A tyrosine at the end of a β-strand was the landmark of this site on an NADPH-dependent FMN reductase from Streptomyces. It offered a binder both a backbone to pair with and an aromatic ring to lean against.

Target sequence: MNALLRQQFQTPECNGGFPAPLKNAWDYLVVEWQHKPAAFVSYGGVSAGTRAVQMGKQVVANLRMLPIGPTVSIPFVGELVEDGAFRPGKIHEAATEQVLDELLRTARVMRRLRGEAY

The starting design, an 84-residue minibinder: MENFFILILIVDVGDDEDDKVRSFFRRVIWVVPERFVNRKDDSEEESIKKAIKEALEDFKEDDDDDDDVEIPIILIFFDDKSKQ

Every structure and every effect on binding described here was computed, not measured.

The binder's first strand paired with the target's Ala39, Val41 and that tyrosine, Tyr43. Its first helix covered the target's Leu100, Leu103 and Leu104, and its second strand ran near the target's N-terminal loop. Each round altered the template, the best design so far, beginning with this one.

Round 1 combined E2H, F5N and I71L, and was predicted to be tolerated. Binder Asn5 kept the strand's backbone hydrogen bond and side-chain contact with target Tyr43, suggesting that an aromatic ring was dispensable there. His2 gave up the glutamate's hydrogen bonds to target Val46 and Ser47, and position 71 stayed peripheral. The template was unchanged.

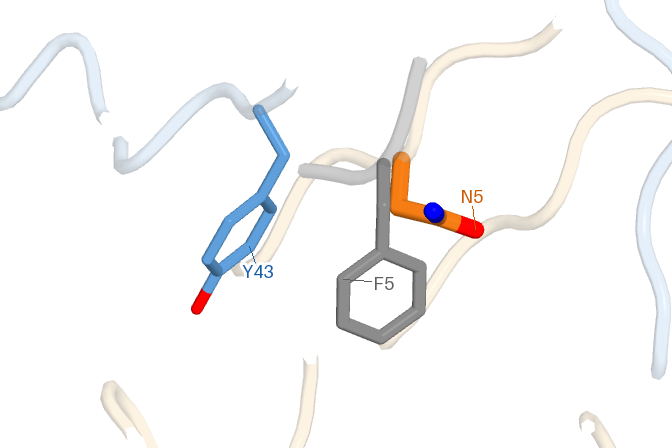
F5N beside target Tyr43, with the old side chain gray, the new one orange and target residues blue. Each close-up shows one of several predicted models, with close polar atoms joined by dashes; a bond that most other predictions lack is treated as absent in the text.

In round 2, I10A with D15Y scored level with the template. On the binder's first strand, alanine still reached target Trp33 but no longer Ala38 or Met65. Helical Tyr15 traded a salt bridge with target Arg108 for contact with that arginine and Tyr118, possibly offsetting the loss. Neither was kept.

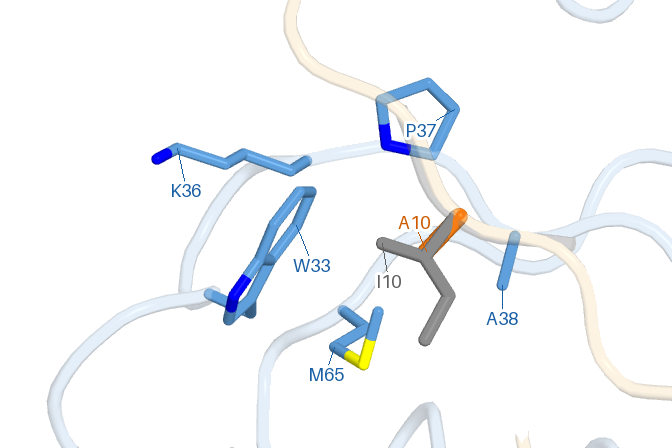
I10A among target Trp33, Ala38 and Met65.

Round 3 brought P33G, V37G and P72T, and the design was more likely to bind, by the model. In the binder's first helix, Pro33 had rested on target Tyr43 and Phe86, and Val37 on Val77, Gly78 and Val81; the glycines only grazed them. On the second strand, Thr72 replaced a nearly unengaged proline, touching target Arg6 and hydrogen-bonding to Trp33. Proline lacks an amide hydrogen and strains both helices and strands, so its removal may have helped, though no replacement was tested alone. All three entered the template.

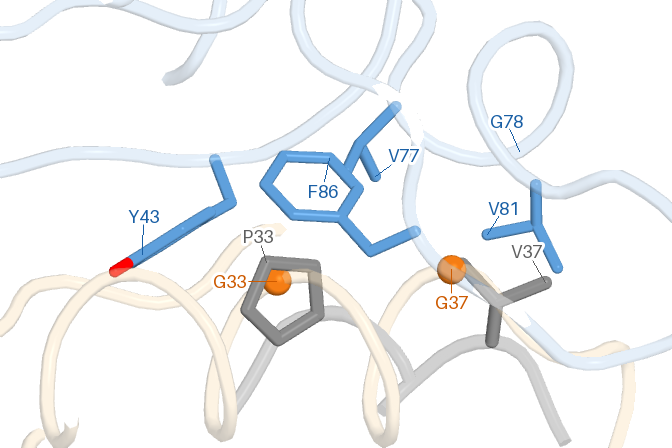
P33G and V37G near target Tyr43, Val77, Val81 and Phe86.

I29M, W30K and I71V, in round 4, came out even in the prediction and were set aside. The binder's helical Met29 retained contact with target Val41 and added Val72 and Thr96. Lys30 held only Phe86 of a target patch where tryptophan had also covered Pro88, Glu93 and Thr96. Val71 moved its backbone pairing from target Leu4 to Ala3.

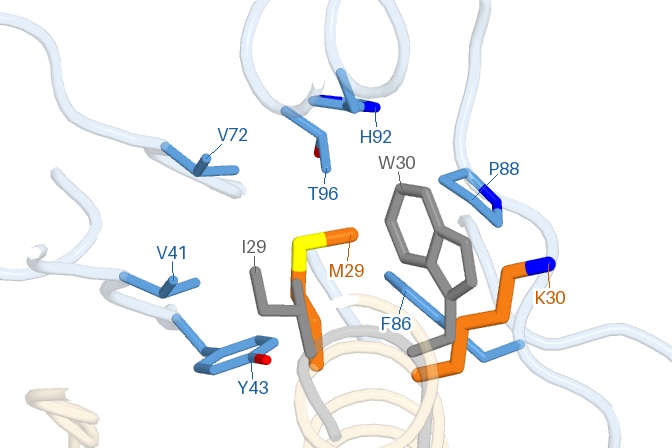
I29M and W30K with target Val41, Val72, Phe86 and Thr96.

Round 5 tried W30Y, F36S and V69R, which were expected neither to help nor to hurt. Binder Tyr30 preserved most of the tryptophan's footprint, including target Phe86 and Pro88. Ser36, in the same helix, drew away from target Tyr43 and Val77, and Arg69 lost the second strand's pairing with target Ala3. The contacts did not explain why these losses cost so little, and the template stood.

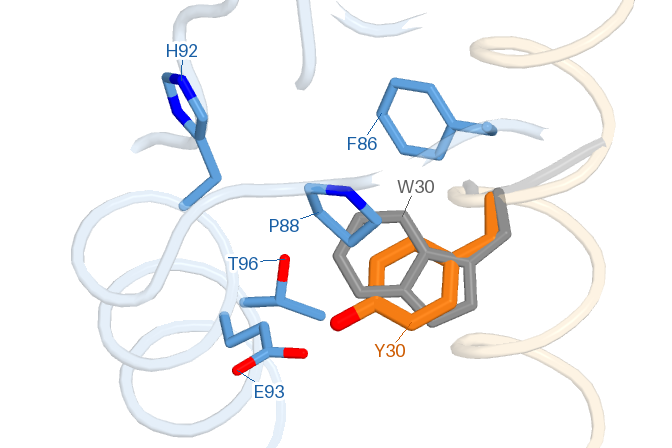
W30Y against target Phe86, Pro88 and Thr96.

The round 6 replacements, I6H, E70R and L75Y, scored alongside the template and were not adopted. Binder His6 stayed against target Ala52, exchanging Val53 for Ser42 and Gly49. Arg70 still lay on target Trp33 but put a positive charge near Lys36, formerly a salt-bridge partner. Tyr75 paired with target Arg6 instead of Gln8, suggesting that this loop could meet the second strand in different registers.

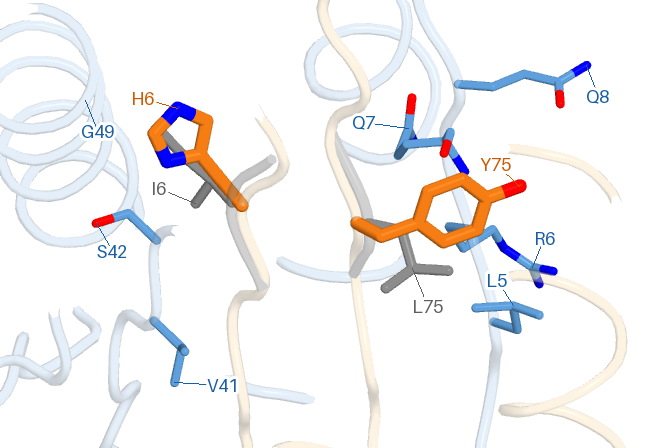
I6H and L75Y with target Arg6, Gln8, Ser42 and Gly49.

Round 7 paired I10V with I29R, and the prediction hardly moved. Binder Val10 preserved the isoleucine's contacts with target Trp33, Ala38 and Met65. Arg29 left target Val41 but formed a salt bridge with Glu93 and a hydrogen bond with Thr96, so polar partners were within reach of a long side chain. The template remained.

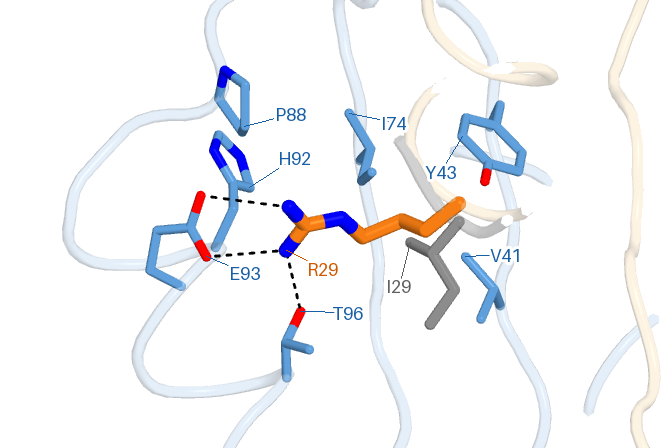
I29R near target Val41, Glu93 and Thr96.

Round 8 introduced V11D, I29K and E70I, which were predicted to be severely damaging. On the binder's first strand, Val11 had sat against target Leu103, a contact that aspartate abandoned. Lys29 bridged to target Glu93 much as arginine had, while Ile70 lost target Trp33 and Lys36. Since positions 29 and 70 had each accepted a substitute, the likeliest culprit was a carboxylate, costly to strip of water, at a hydrophobic position. That remained an inference, and all three were discarded.

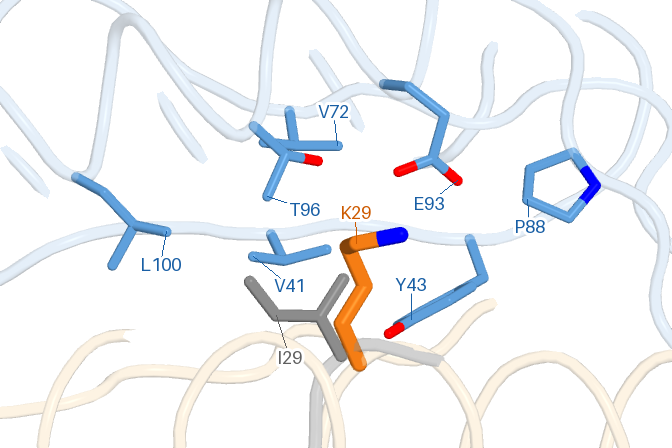
I29K near target Val41, Glu93 and Thr96.

With F4I, N38R and L56K, round 9 left the design about as likely to bind, by the model. At the start of the binder's first strand, Ile4 touched target Gly49 but lost Ala52. Arg38 added a hydrogen bond to the backbone of target Gly84, and Lys56 met target Leu5 as leucine had, presumably through its aliphatic stem. None was carried forward.

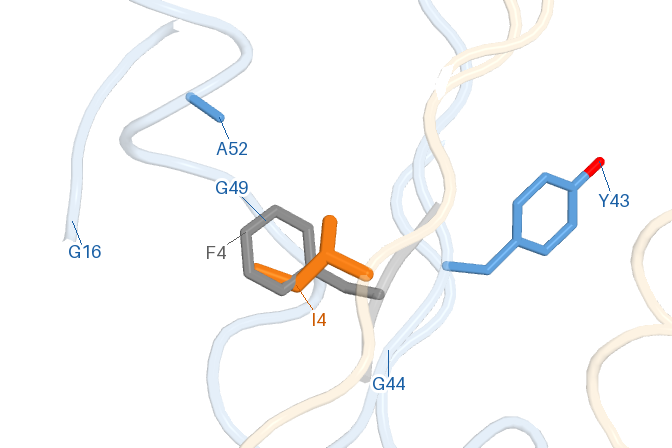
F4I beside target Gly49 and Ala52.

Round 10, comprising I10Y, E45D and L75R, finished level in the prediction and left the template intact. Binder Tyr10 added target Leu29 to the isoleucine's partners, so this position had now accepted side chains from alanine to tyrosine. Asp45, in the second helix, hydrogen-bonded to target Gln10, and Arg75 shifted its backbone pairing to target Phe9 and Thr11.

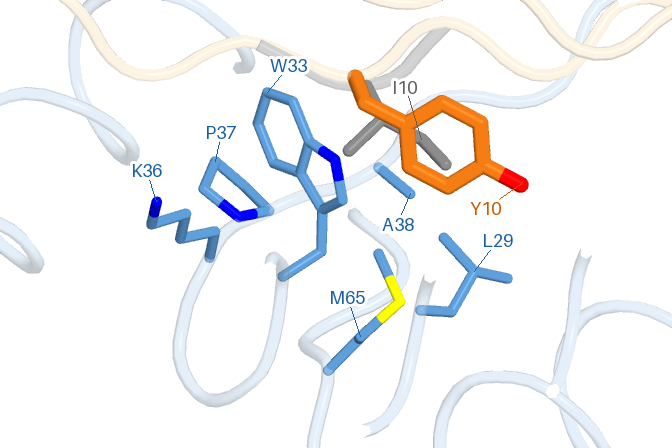
I10Y among target Leu29, Trp33, Ala38 and Met65.

In round 11, N3Q, L9R and F36Y scored below the template and were dropped. Binder Leu9 had paired with the backbone of target Ala39; arginine instead bridged to target Glu32 and lay on Trp33, close to the like charge of Lys36. The pose shifted, and binder Phe5 lost its backbone bond to target Tyr43. Gln3 stayed marginal and Tyr36 kept the phenylalanine's partners, so Arg9 may have been what disturbed the strand pairing.

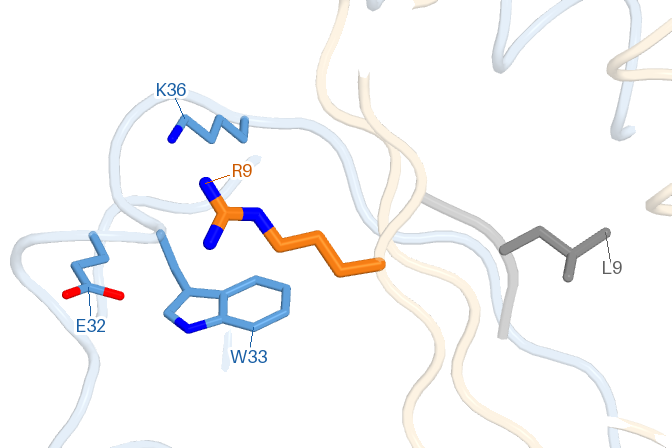
L9R near target Glu32, Trp33 and Lys36, with the old binder laid onto the new pose.

D18G, V28A and I52V were predicted to be tolerated in round 12. Glycine removed the salt bridge from the binder's first helix to target Arg108, which suggested that this ion pair was not essential. Binder position 28 only brushed target Tyr43, and position 52 had no lasting partner, before or after. The template did not change.

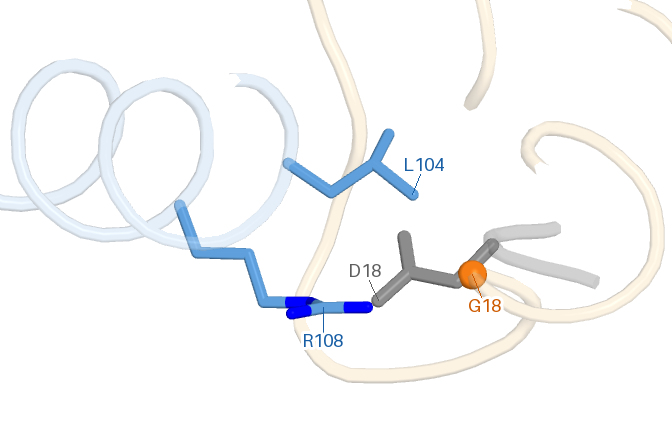
D18G opposite target Leu104 and Arg108.

Round 13 made D68N and F77W, with no appreciable change in the prediction. In a binder loop, Asn68 lost the salt bridge to target Arg111 but kept a backbone hydrogen bond to it. Trp77 gained backbone pairing with target Gln10, an interaction that did not directly use the larger ring. Neither was retained.

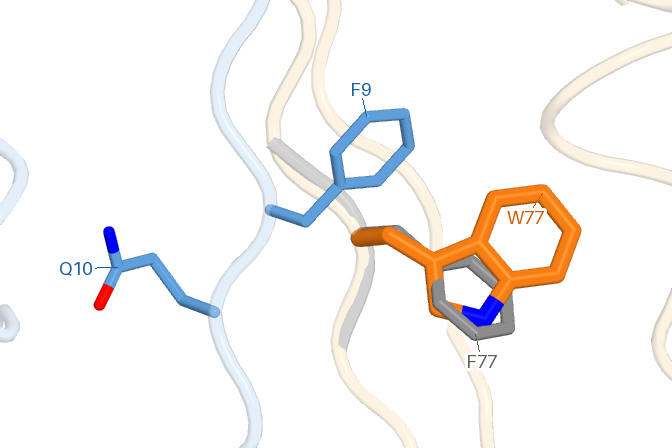
F77W beside target Phe9 and Gln10.

For round 14, V13A and W30K together scored on a par with the template, which stayed in place. Binder position 13, ending the first strand, only skimmed the target with either side chain. Lys30 again kept just target Phe86, reinforcing the impression that the tryptophan's broad footprint was not required.

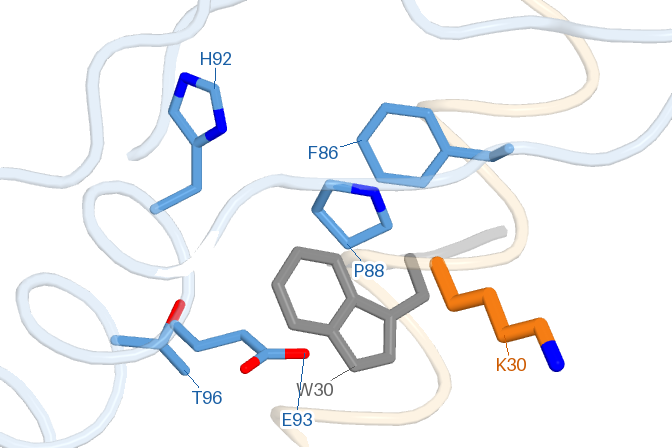
W30K near target Phe86, Pro88 and Glu93.

Round 15 tested I8V and K53R, a pair expected to be neutral. Binder Val8, β-branched and hydrophobic like isoleucine, remained against target Phe40 and also met Trp26. In the second helix, Arg53 made a hydrogen bond to target Gln7, which lysine had scarcely reached. These additions did not displace the template.

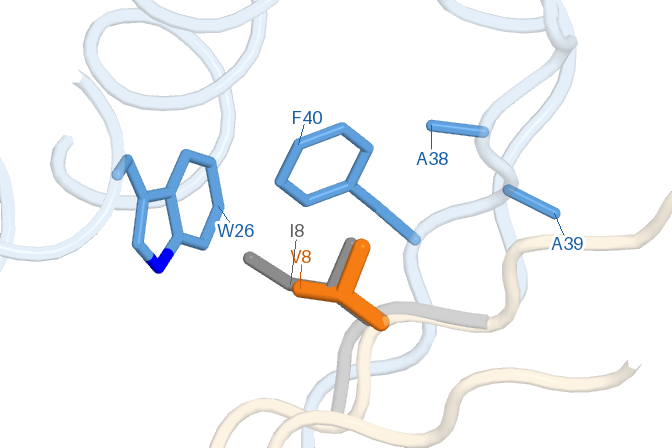
I8V with target Trp26 and Phe40.

In round 16, F5L and D18E came out ahead in the prediction. Binder Leu5 maintained both backbone pairing and side-chain contact with target Tyr43. Glu18, one methylene longer than aspartate, kept the salt bridge to target Arg108 while also lying against Leu104. That extra reach, along with glutamate's greater helix propensity, offered a plausible explanation, although the two replacements were never separated. Both joined the template.

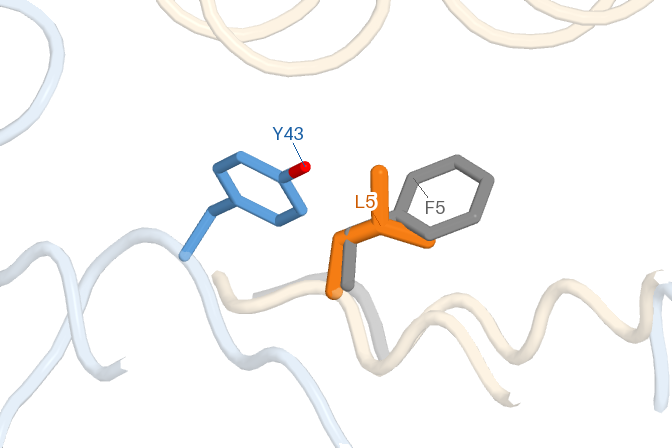
F5L beside target Tyr43.

Round 17 applied I6R, E70Q and F77Y, and the design was less likely to bind, by the model. Binder Ile6 had nestled against target Ala52 and Val53; arginine instead touched Phe40 and hydrogen-bonded to Ser42 and the Ala52 backbone. Gln70 lost target Leu4 and Trp33 and reduced the Lys36 salt bridge to a hydrogen bond, while Tyr77 remained marginal. Histidine had been accepted at position 6, so arginine's length and full charge may have been the difficulty, though position 70 could have contributed. All three were rejected.

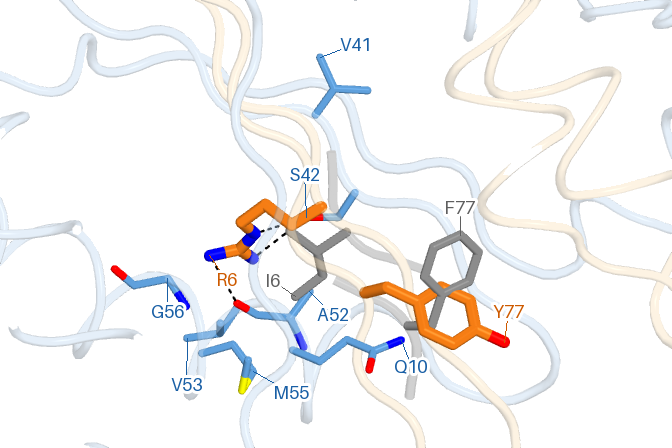
I6R and F77Y with target Gln10, Ser42, Ala52 and Val53.

The best design was the round 16 template, carrying F5L, D18E, P33G, V37G and P72T. It scored far above the start, with a confidently predicted interface.

Final sequence: MENFLILILIVDVGDDEEDKVRSFFRRVIWVVGERFGNRKDDSEEESIKKAIKEALEDFKEDDDDDDDVEITIILIFFDDKSKQ

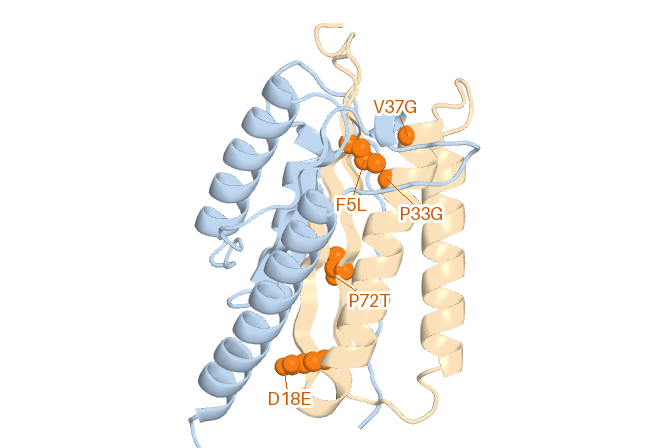
The final complex, with the target pale blue, the binder pale orange and side chains differing from the start as orange spheres.

The predictions favored a binder whose positions 5, 7 and 9 paired with target Tyr43, Val41 and Ala39. Along that strand they favored uncharged, mostly hydrophobic side chains: leucine at 5 and 9, isoleucine at 6, isoleucine or valine at 8, and valine at 11 against target Leu103, with size flexible at 10. In the first helix, the preferred design placed Val21 and Phe25 over the target's leucines and Glu18 between target Leu104 and Arg108. Binder Asp12 met target Lys36, Arg111 and Arg114, and Glu70 and Thr72 engaged target Trp33, while positions 29 and 30 allowed considerable variety. The favored combination had glycines at 33 and 37 and no proline at 72. The clearest thing to avoid was new charge at binder positions 6, 9 and 11, each of which appeared, alongside other replacements, only in designs predicted to bind less well.